Q: The target is the V-type ATPase F subunit from Microsporidia, and this is its sequence: MKERTLVGLIADEGMVKGFQMTGLVFDKKNPNFHMVTPTTSDEQLEQLFEELVVRPDIAIVFVGDFVAERIKTSMGRWRALVPTVLAIPTKTGCH
The starting binder is a nanobody, with residues numbered sequentially along the chain: DVQLVESGGGLVQPGGSLRLSCAASGDVSDIIAMGWYRQAPGKQRELVATISYRGRGYYADSVKGRFTISRDNAKNTVYLQMNSLRPEDTAVYYCNAIRAGSYRDESYYWGQGTLVTVSS

Backbone model:
């Protein structure tokens, strides 16, 4: 693999499908996009985040706002410059 | 407050094999990945392999198929099995650990390095 060539994503179905439509690379063997729901447990969300941020091929991790709220401690503790971790608005978190 | 101790480096002939080990001690509870980087003289440090705490491994293209990273989470130890070694694999190999949830401003930790020399 090549370093820092991918985008990571943890978000709802709409956002994941939207990212897939942009032509960003999706790695089927090592999924870099994770579709989650409000019923996905906090423990699962933390595991997905940890698996993405340790990947040397990921440059940026986007986290849907409803996910970011639930894992805000882990996101706040991430101090490395790469990957960059950013919260993004989603329809699930919009109201 | 994480210490990484590498071992297993040395001199080996081309085509030979070597196994590196790296043990983590100190504040190891939040380690979420360990791995290996290398630096040859006059070059930048480059990725060799990384393995997540859950066991998913990632390899540089230059070592894929020849090197295998593995872990023993009970011992907080990562291994690098290096097969079919080539002169261009000559470098100082650095163990790396990645922590999440640290209160101390650092996510990446590094060992002191172990020299691997591949020479005929």
């Amino acid at each position: 693999m090549k370093e820092r060539t991918l985008v990571g994503l943890i978000a709802d179905e709409g956002m994941v499908k939207g990212f897939q439509m942009t032509g960003l690379v999706f790695d089927k063997k090592n999924p870099n996009f994770h579709m989650v729901t409000p019923t996905t447990s906090d423990e699962q969300l933390e595991q997905l985040f940890e698996e993405l941020v340790v990947r040397p091929d990921i440059a940026i991790v986007f986290v849907g706002d409803f996910v970011a709220e639930r894992i805000k401690t882990s996101m706040g503790r991430w101090r490395a410059l790469v990957p960059t971790v950013l919260a993004i608005p989603t329809k699930t978190g919009c109201h | 407050d994480v210490q990484l101790v590498e071992s297993g480096g040395g001199l080996v002939q081309p085509g030979g094999s070597l196994r590196l080990s790296c043990a983590a001690s100190g504040d190891v509870s939040d380690i979420i990945a360990m791995g290996w980087y290398r630096q040859a003289p006059g070059k930048q440090r480059e990725l060799v392999a990384t393995i997540s705490y859950r066991g998913r491994g990632y390899y540089a293209d230059s070592v894929k198929g020849r090197f295998t990273i593995s872990r023993d989470n009970a011992k907080n130890t990562v291994y690098l099995q290096m097969n079919s070694l080539r002169p261009e694999d000559t470098a100082v190999y650095y163990c790396n650990a990645i922590r999440a949830g640290s209160y101390r401003d650092e996510s990446y930790y590094w060992g002191q390095g172990t020299l691997v020399t591949v020479s005929s």
Every structure and every binding outcome discussed here is computed, not measured. Each replacement is made on the incumbent, the best design so far. Start with S29F, in the binder's CDR1: does binding to the target go down?

A: Yes, it is predicted to go down, and by a lot, so the starting design remains the incumbent. S29 has no steady contact with the target, and with F29 the model no longer settles on a trustworthy placement. The contacts don't explain why a residue off the interface matters this much.

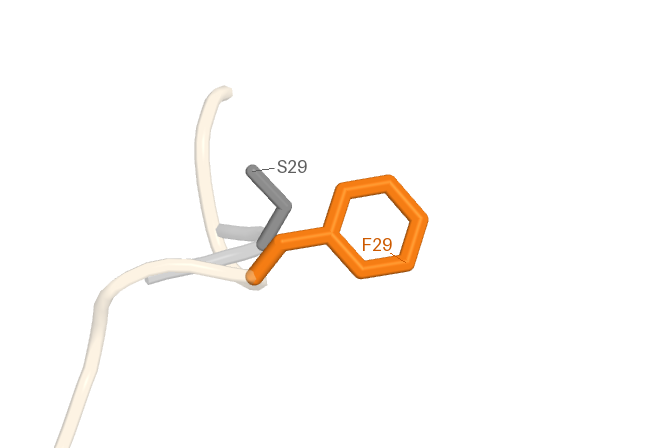
S29F in close-up, with the old side chain in gray and the new one in orange, laid onto the earlier design's pose; no target residue, which would be blue, is close enough to be drawn. These views use one predicted model apiece and draw its polar contacts as dashes; the description keeps to bonds found in a majority of the models.

Q: Next is a pair, Y59V in CDR2 and Y108M in CDR3. Do they make the nanobody bind the target better?

A: No, the prediction is much worse binding, and neither is kept. In the incumbent, Y59 shares a backbone-to-backbone hydrogen bond with the target's M1. Y108 lies against the target's W78 and A80, and its side chain hydrogen-bonds to the backbone of V82. Methionine cannot make that side-chain hydrogen bond, which may contribute, but the pair can't be separated and the modelled complex is too uncertain to read new contacts from.

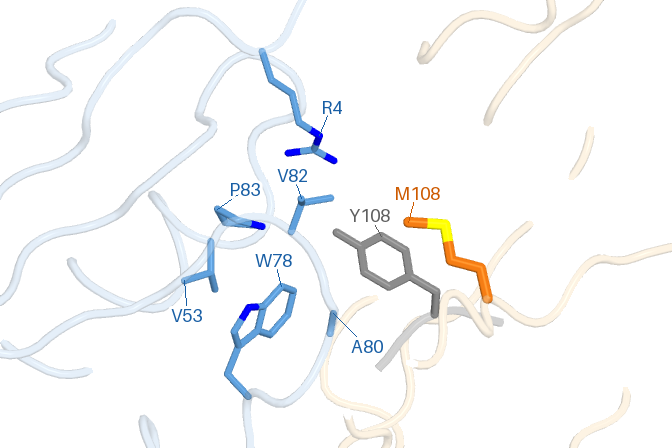
Y108M in close-up, with target residues R4, V53, W78, A80, V82 and P83.

Q: Now Y59Q on its own. After that replacement, how well does the binder bind?

A: Probably far less well than before, by prediction, so the incumbent stands. Y59's listed contact is between backbones, which a new side chain need not remove, yet confidence in the docked complex is lost. One inference is that the tyrosine's aromatic bulk matters here and polar glutamine doesn't replace it; the contacts themselves don't show how.

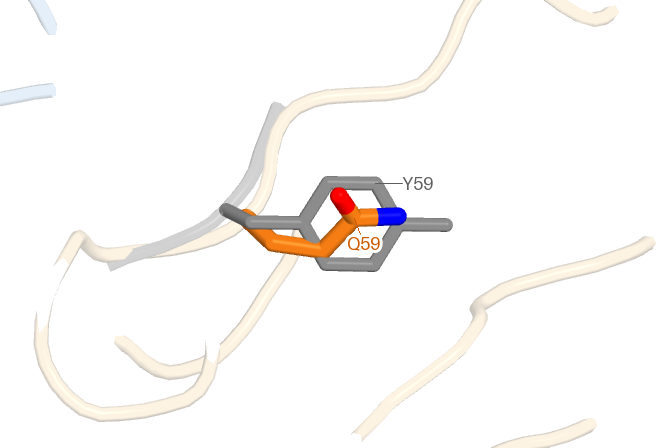
Y59Q in close-up, laid onto the earlier design's pose, with no target residue close enough to be drawn.

Q: Would Y58F in CDR2 together with S107V in CDR3 give a better binder than the incumbent?

A: Yes, a better one is predicted, and both replacements carry forward. Y58 already touches the target's N30, R55 and P56; F58 keeps those and adds D57. S107 sits on W78 and hydrogen-bonds to the backbone of R79, while V107 gives up that bond and covers W78, R79 and A80. The binder's R56 also gains a salt bridge with the target's E51. Greasier side chains plausibly suit these surfaces, though the trial can't say which replacement matters more.

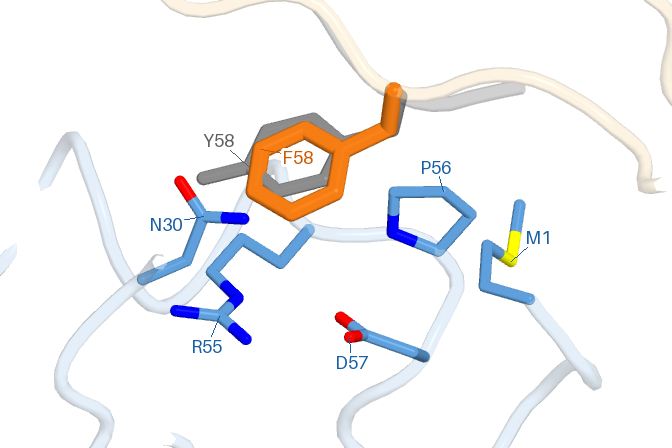
Y58F in close-up, with target residues M1, N30, R55, P56 and D57.

Q: On that new incumbent, take Y59F with Y108H. Does this variant outperform it at binding?

A: No, it is predicted to underperform badly, and the incumbent is unchanged. Y59 still pairs backbone to backbone with M1, and Y108 still rests on A80 and bonds to the backbone of V82. With both replaced, no reliable arrangement of the complex emerges. F59 keeps the aromatic ring and loses only the hydroxyl, while H108 is smaller and more polar than tyrosine; the contacts don't reveal which change does the harm.

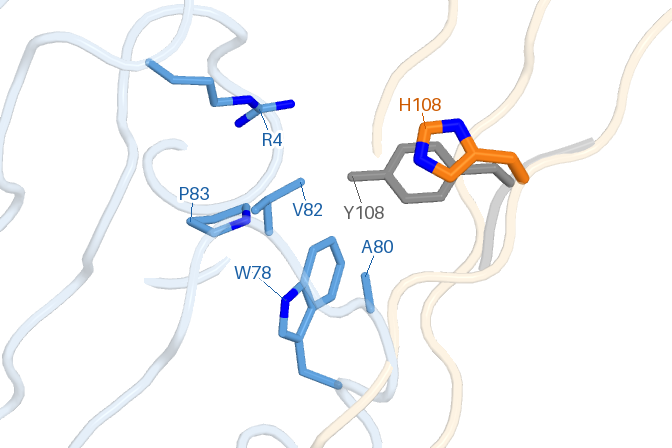
Y108H in close-up, laid onto the earlier design's pose, with target residues R4, W78, A80, V82 and P83.

Q: Does I32L, in CDR1, leave the nanobody binding the target better or worse than the incumbent?

A: Better, according to the prediction, and L32 is carried forward. I32 nestles against the target's E50 and V54, and L32 touches the same two residues. Both side chains are greasy and equal in size, so the listed contacts don't explain the gain; a slightly better fit of leucine's shape is only a guess.

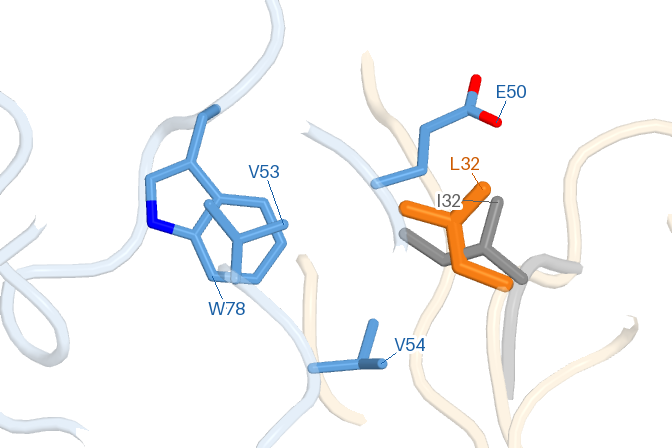
I32L in close-up, with target residues E50, V53, V54 and W78.

Q: S52R puts an arginine in CDR2. Is binding to the target going down?

A: Yes, sharply, in the prediction, so S52 stays. This serine hydrogen-bonds to the target's E51. Arginine's positive charge should suit an acidic neighbour, yet the model loses its confident placement. Size is the likelier problem: a long side chain may not fit where a small one does.

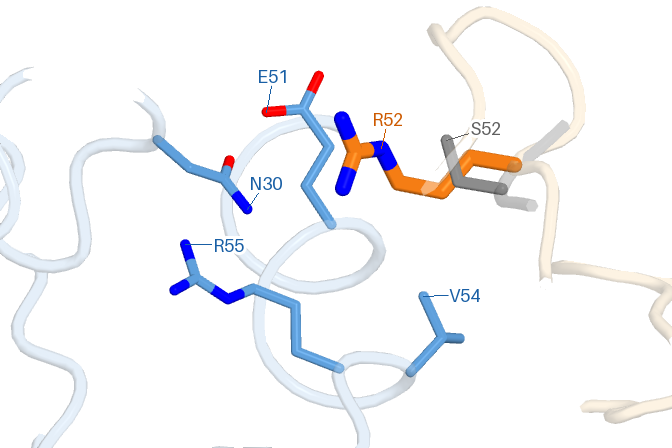
S52R in close-up, with target residues N30, E51, V54 and R55.

Q: What about D30G in CDR1 with Y103E in CDR3: do they improve binding to the target?

A: No, binding is expected to stay about the same, and the incumbent is kept. D30 forms a salt bridge with the target's R77, which G30 cannot do. Y103 only brushes R79, and E103 has no steady contact. Losing the salt bridge without a predicted penalty suggests that it contributes little, although E103 could be offsetting a loss.

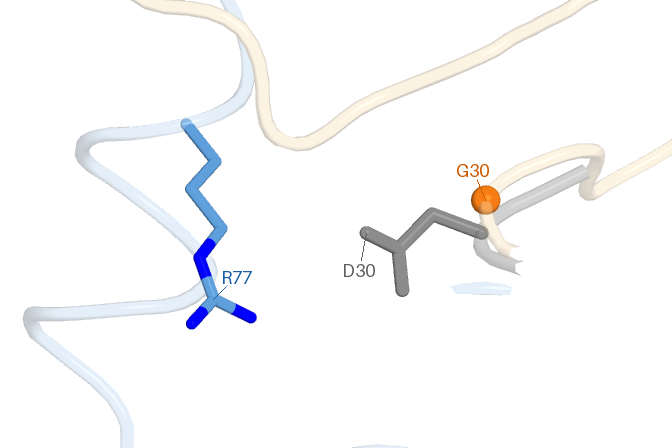
D30G in close-up, with target residue R77.

Q: After A100M, in CDR3, how well does the binder bind?

A: Probably about as well as before, by prediction, so A100 stays in the incumbent. A100 makes only a glancing contact with the target's R77. M100 reaches F49, R77 and W78, and its backbone hydrogen-bonds to R77. Added contact is therefore not always added predicted affinity, and the contacts don't say what cancels the benefit.

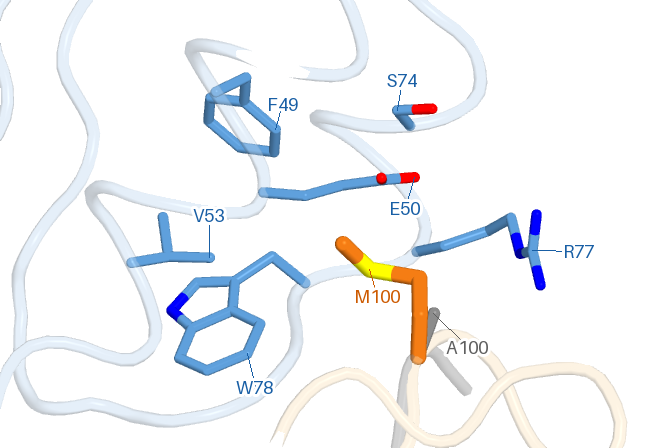
A100M in close-up, with target residues F49, E50, V53, S74, R77 and W78.

Q: Two CDR2 arginines change at once in R54G and R56Y. Would this be a better binder than the incumbent?

A: No, a much worse one is predicted, and both arginines remain. R54 hydrogen-bonds to the target's Q47 and lies along E51; G54 keeps only a backbone hydrogen bond to E51. R56 bonds to N30, whereas Y56 merely grazes N30 and E51. Elsewhere, L47 loses E3, and both Y59 and D61 lose their hydrogen bonds to M1. Removing two positive charges beside acidic E51 is a plausible cause, with the share of each unknown.

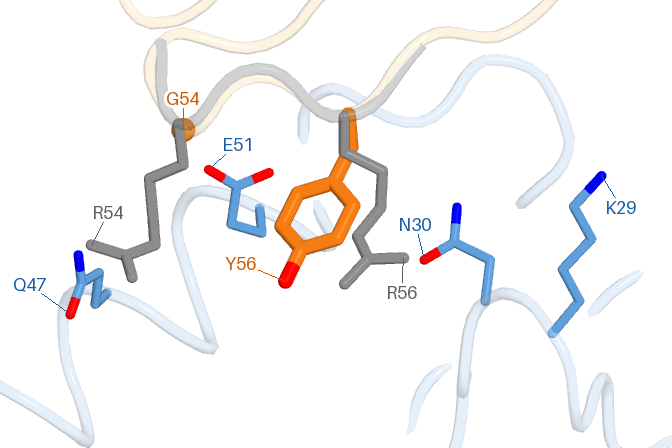
R54G and R56Y in close-up, with target residues K29, N30, Q47 and E51.

Q: In CDR3, I98M is paired with Y108I. Does the variant outperform the incumbent?

A: No, it is predicted to underperform, and neither replacement is kept. I98 sits against the target's V54 and W78, but M98 keeps only V54. Y108 loses its hydrogen bond to the backbone of V82, and I108 has just a faint touch on A80. Isoleucine has no polar group in its side chain to restore that bond, a likely part of the loss, but the two changes are not separated.

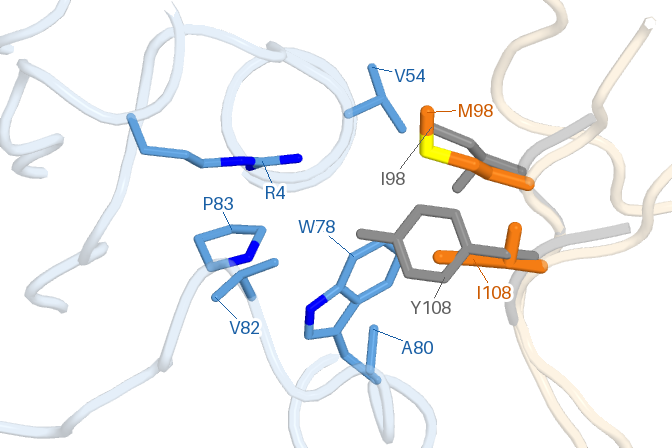
I98M and Y108I in close-up, with target residues R4, V54, W78, A80, V82 and P83.

Q: Does R54Q in CDR2 with I98L in CDR3 leave binding better or worse than the incumbent's?

A: Much worse, the prediction says, and the incumbent holds. R54's hydrogen bond to Q47 gives way to one from Q54 to E50, with E51 still in contact. L98 keeps V54 but loses W78, and Y108 drops its contacts with A80 and V82. Glutamine lacks arginine's positive charge, which may count beside acidic residues, but the loss can't be assigned to either replacement.

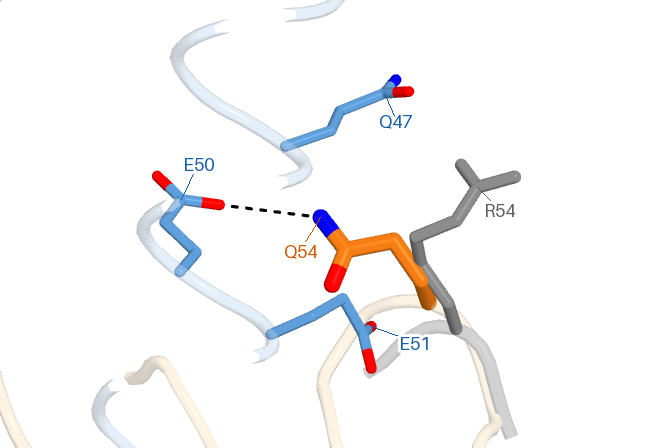
R54Q in close-up, with target residues Q47, E50 and E51.

Q: Now Y103R and V107F, both in CDR3. Is binding to the target going down?

A: Yes, it is predicted to go down, so Y103 and V107 stay. Y103 has only a marginal contact with R79, and R103 has no steady one. F107 touches the same W78, R79 and A80 as V107, but Y108 no longer rests on A80. The larger phenylalanine may crowd its surroundings, though R103 could also be responsible.

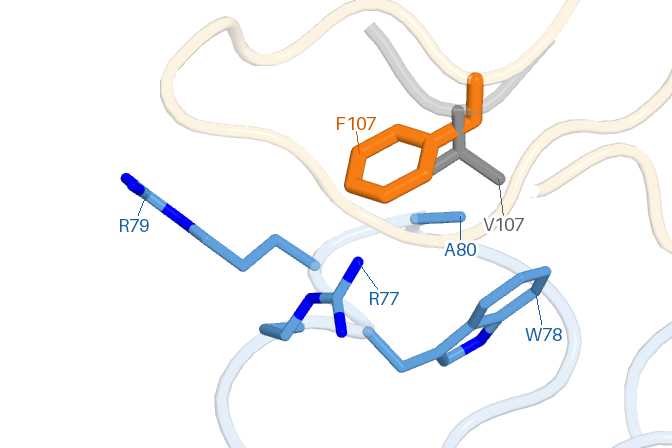
V107F in close-up, with target residues R77, W78, R79 and A80.

Q: Does S102R, also in CDR3, make the binder bind the target better?

A: No, binding is predicted to stay about the same, and S102 is retained. The serine hardly meets R79. R102 brings a positive charge near the target's R77, also positive, which offers no attraction; the level result suggests that the position is loosely engaged.

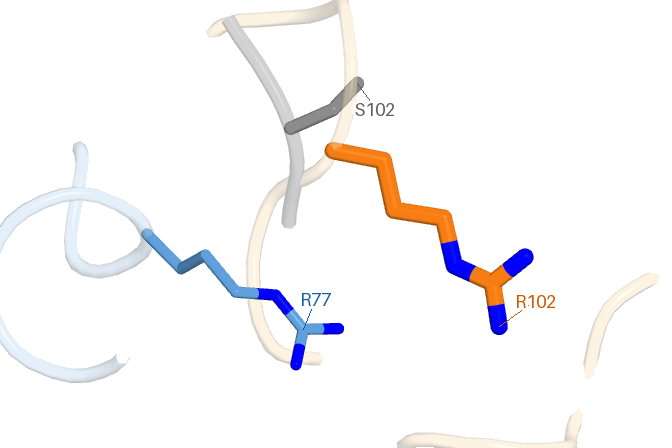
S102R in close-up, with target residue R77.

Q: Three replacements come together: R56Y and F58Y in CDR2, and Y108D in CDR3. How well does this binder bind?

A: Probably far less well than before, as modelled, and none is adopted. R56 hydrogen-bonds to N30; F58 covers M1, N30, R55, P56 and D57; Y108 contacts A80 and the backbone of V82. The variant has no dependable modelled placement. Y58 is also the starting residue, and the starting design docks with it, so R56Y, Y108D or the combination looks the likelier source of trouble.

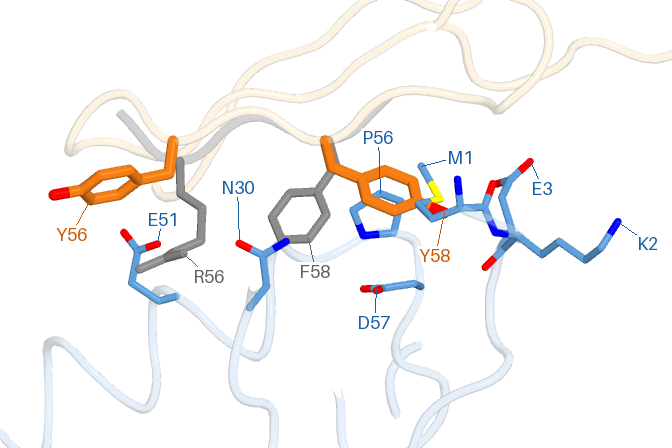
R56Y and F58Y in close-up, laid onto the earlier design's pose, with target residues M1, K2, E3, N30, E51, P56 and D57.

Q: Would L32R, in CDR1, give a better binder than the incumbent?

A: No, a much worse one is predicted, and L32 stays. R32 gains a salt bridge with the target's E50, and A100 newly touches W78. But R32 loses V54, and L47 loses M1. A charged side chain is probably a poor match for greasy V54, and the salt bridge doesn't make up for it.

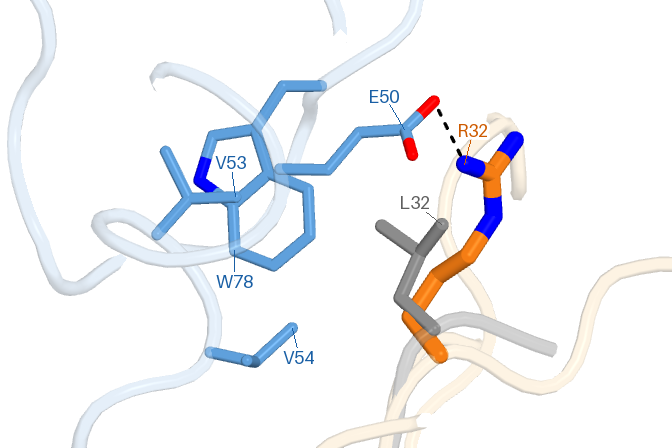
L32R in close-up, with target residues E50, V53, V54 and W78.

Q: Take Y53R and G57I in CDR2 with A100M in CDR3. Does this variant outperform the incumbent?

A: Yes, it is predicted to outperform, and all three replacements are carried forward. Y53 barely reaches E50 and E51, while R53 forms a salt bridge with E50, a natural match of opposite charges. I57, like G57, has no steady contact. M100 covers R77 and W78, and the backbone of L47 gains a hydrogen bond to E3. A100M alone leaves binding level, so the gain seems to need R53, I57 or the combination.

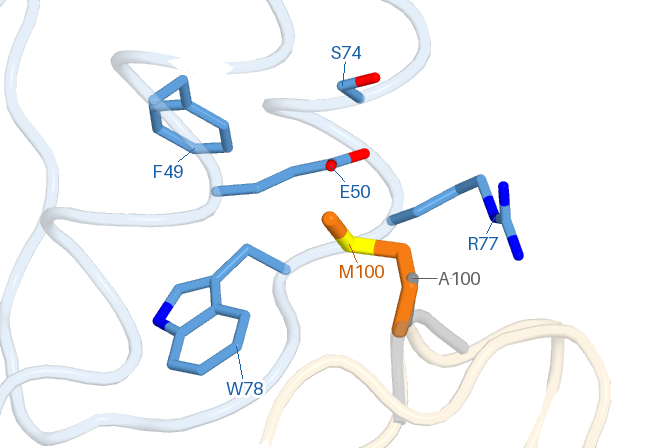
A100M in close-up, with target residues F49, E50, S74, R77 and W78.

Q: Which design is best overall, and what separates it from the start?

A: It is this latest incumbent, which carries I32L, Y53R, G57I, Y58F, A100M and S107V. It is predicted to bind far better than the starting design, with a confidently modelled interface. Its sequence: DVQLVESGGGLVQPGGSLRLSCAASGDVSDILAMGWYRQAPGKQRELVATISRRGRIFYADSVKGRFTISRDNAKNTVYLQMNSLRPEDTAVYYCNAIRMGSYRDEVYYWGQGTLVTVSS

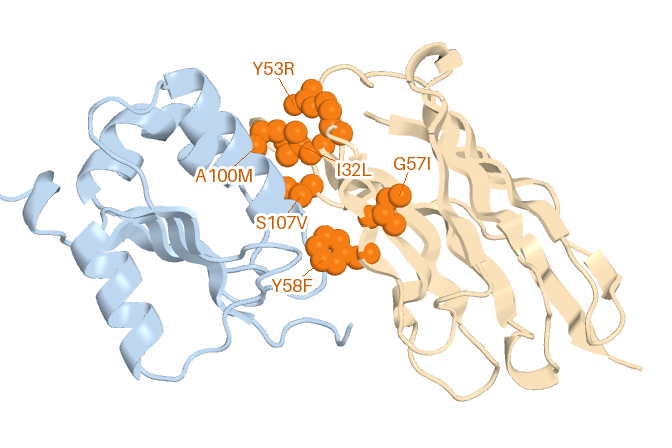
The whole final complex, with the target pale blue, the binder pale orange and the side chains that differ from the start shown as orange spheres.

Q: So what does this target want from a binder?

A: The predictions favor greasy side chains around V54 and W78. Leucine suits position 32, where arginine alone is costly despite its salt bridge. Isoleucine at 98 touches both target residues; methionine and leucine each lose W78, though only in losing pairs. F58 and V107 arrive together in a gain, covering the stretches from N30 to D57 and from W78 to A80.

Around E50, E51 and Q47, the predictions favor positive or hydrogen-bonding side chains. That means keeping R54 and R56, whose replacements fail only in company, and placing arginine at 53, with its share of the joint gain unproven. S52 should stay small, since arginine there is heavily penalized.

Tyrosine is the safest choice at 59, where glutamine alone fails, and at 108, where every alternative fails alongside another change. L47 and D61 hold the target's first residues and are never replaced, so they are best left alone. S29 also deserves caution, because phenylalanine there is costly without a visible reason.

Positions 100 and 102 look tolerant: methionine and arginine, respectively, leave binding level. The D30 salt bridge to R77 may be dispensable, though that rests on one paired trial. Above all, a new contact or salt bridge is no guarantee of better predicted binding if it costs the fit around it.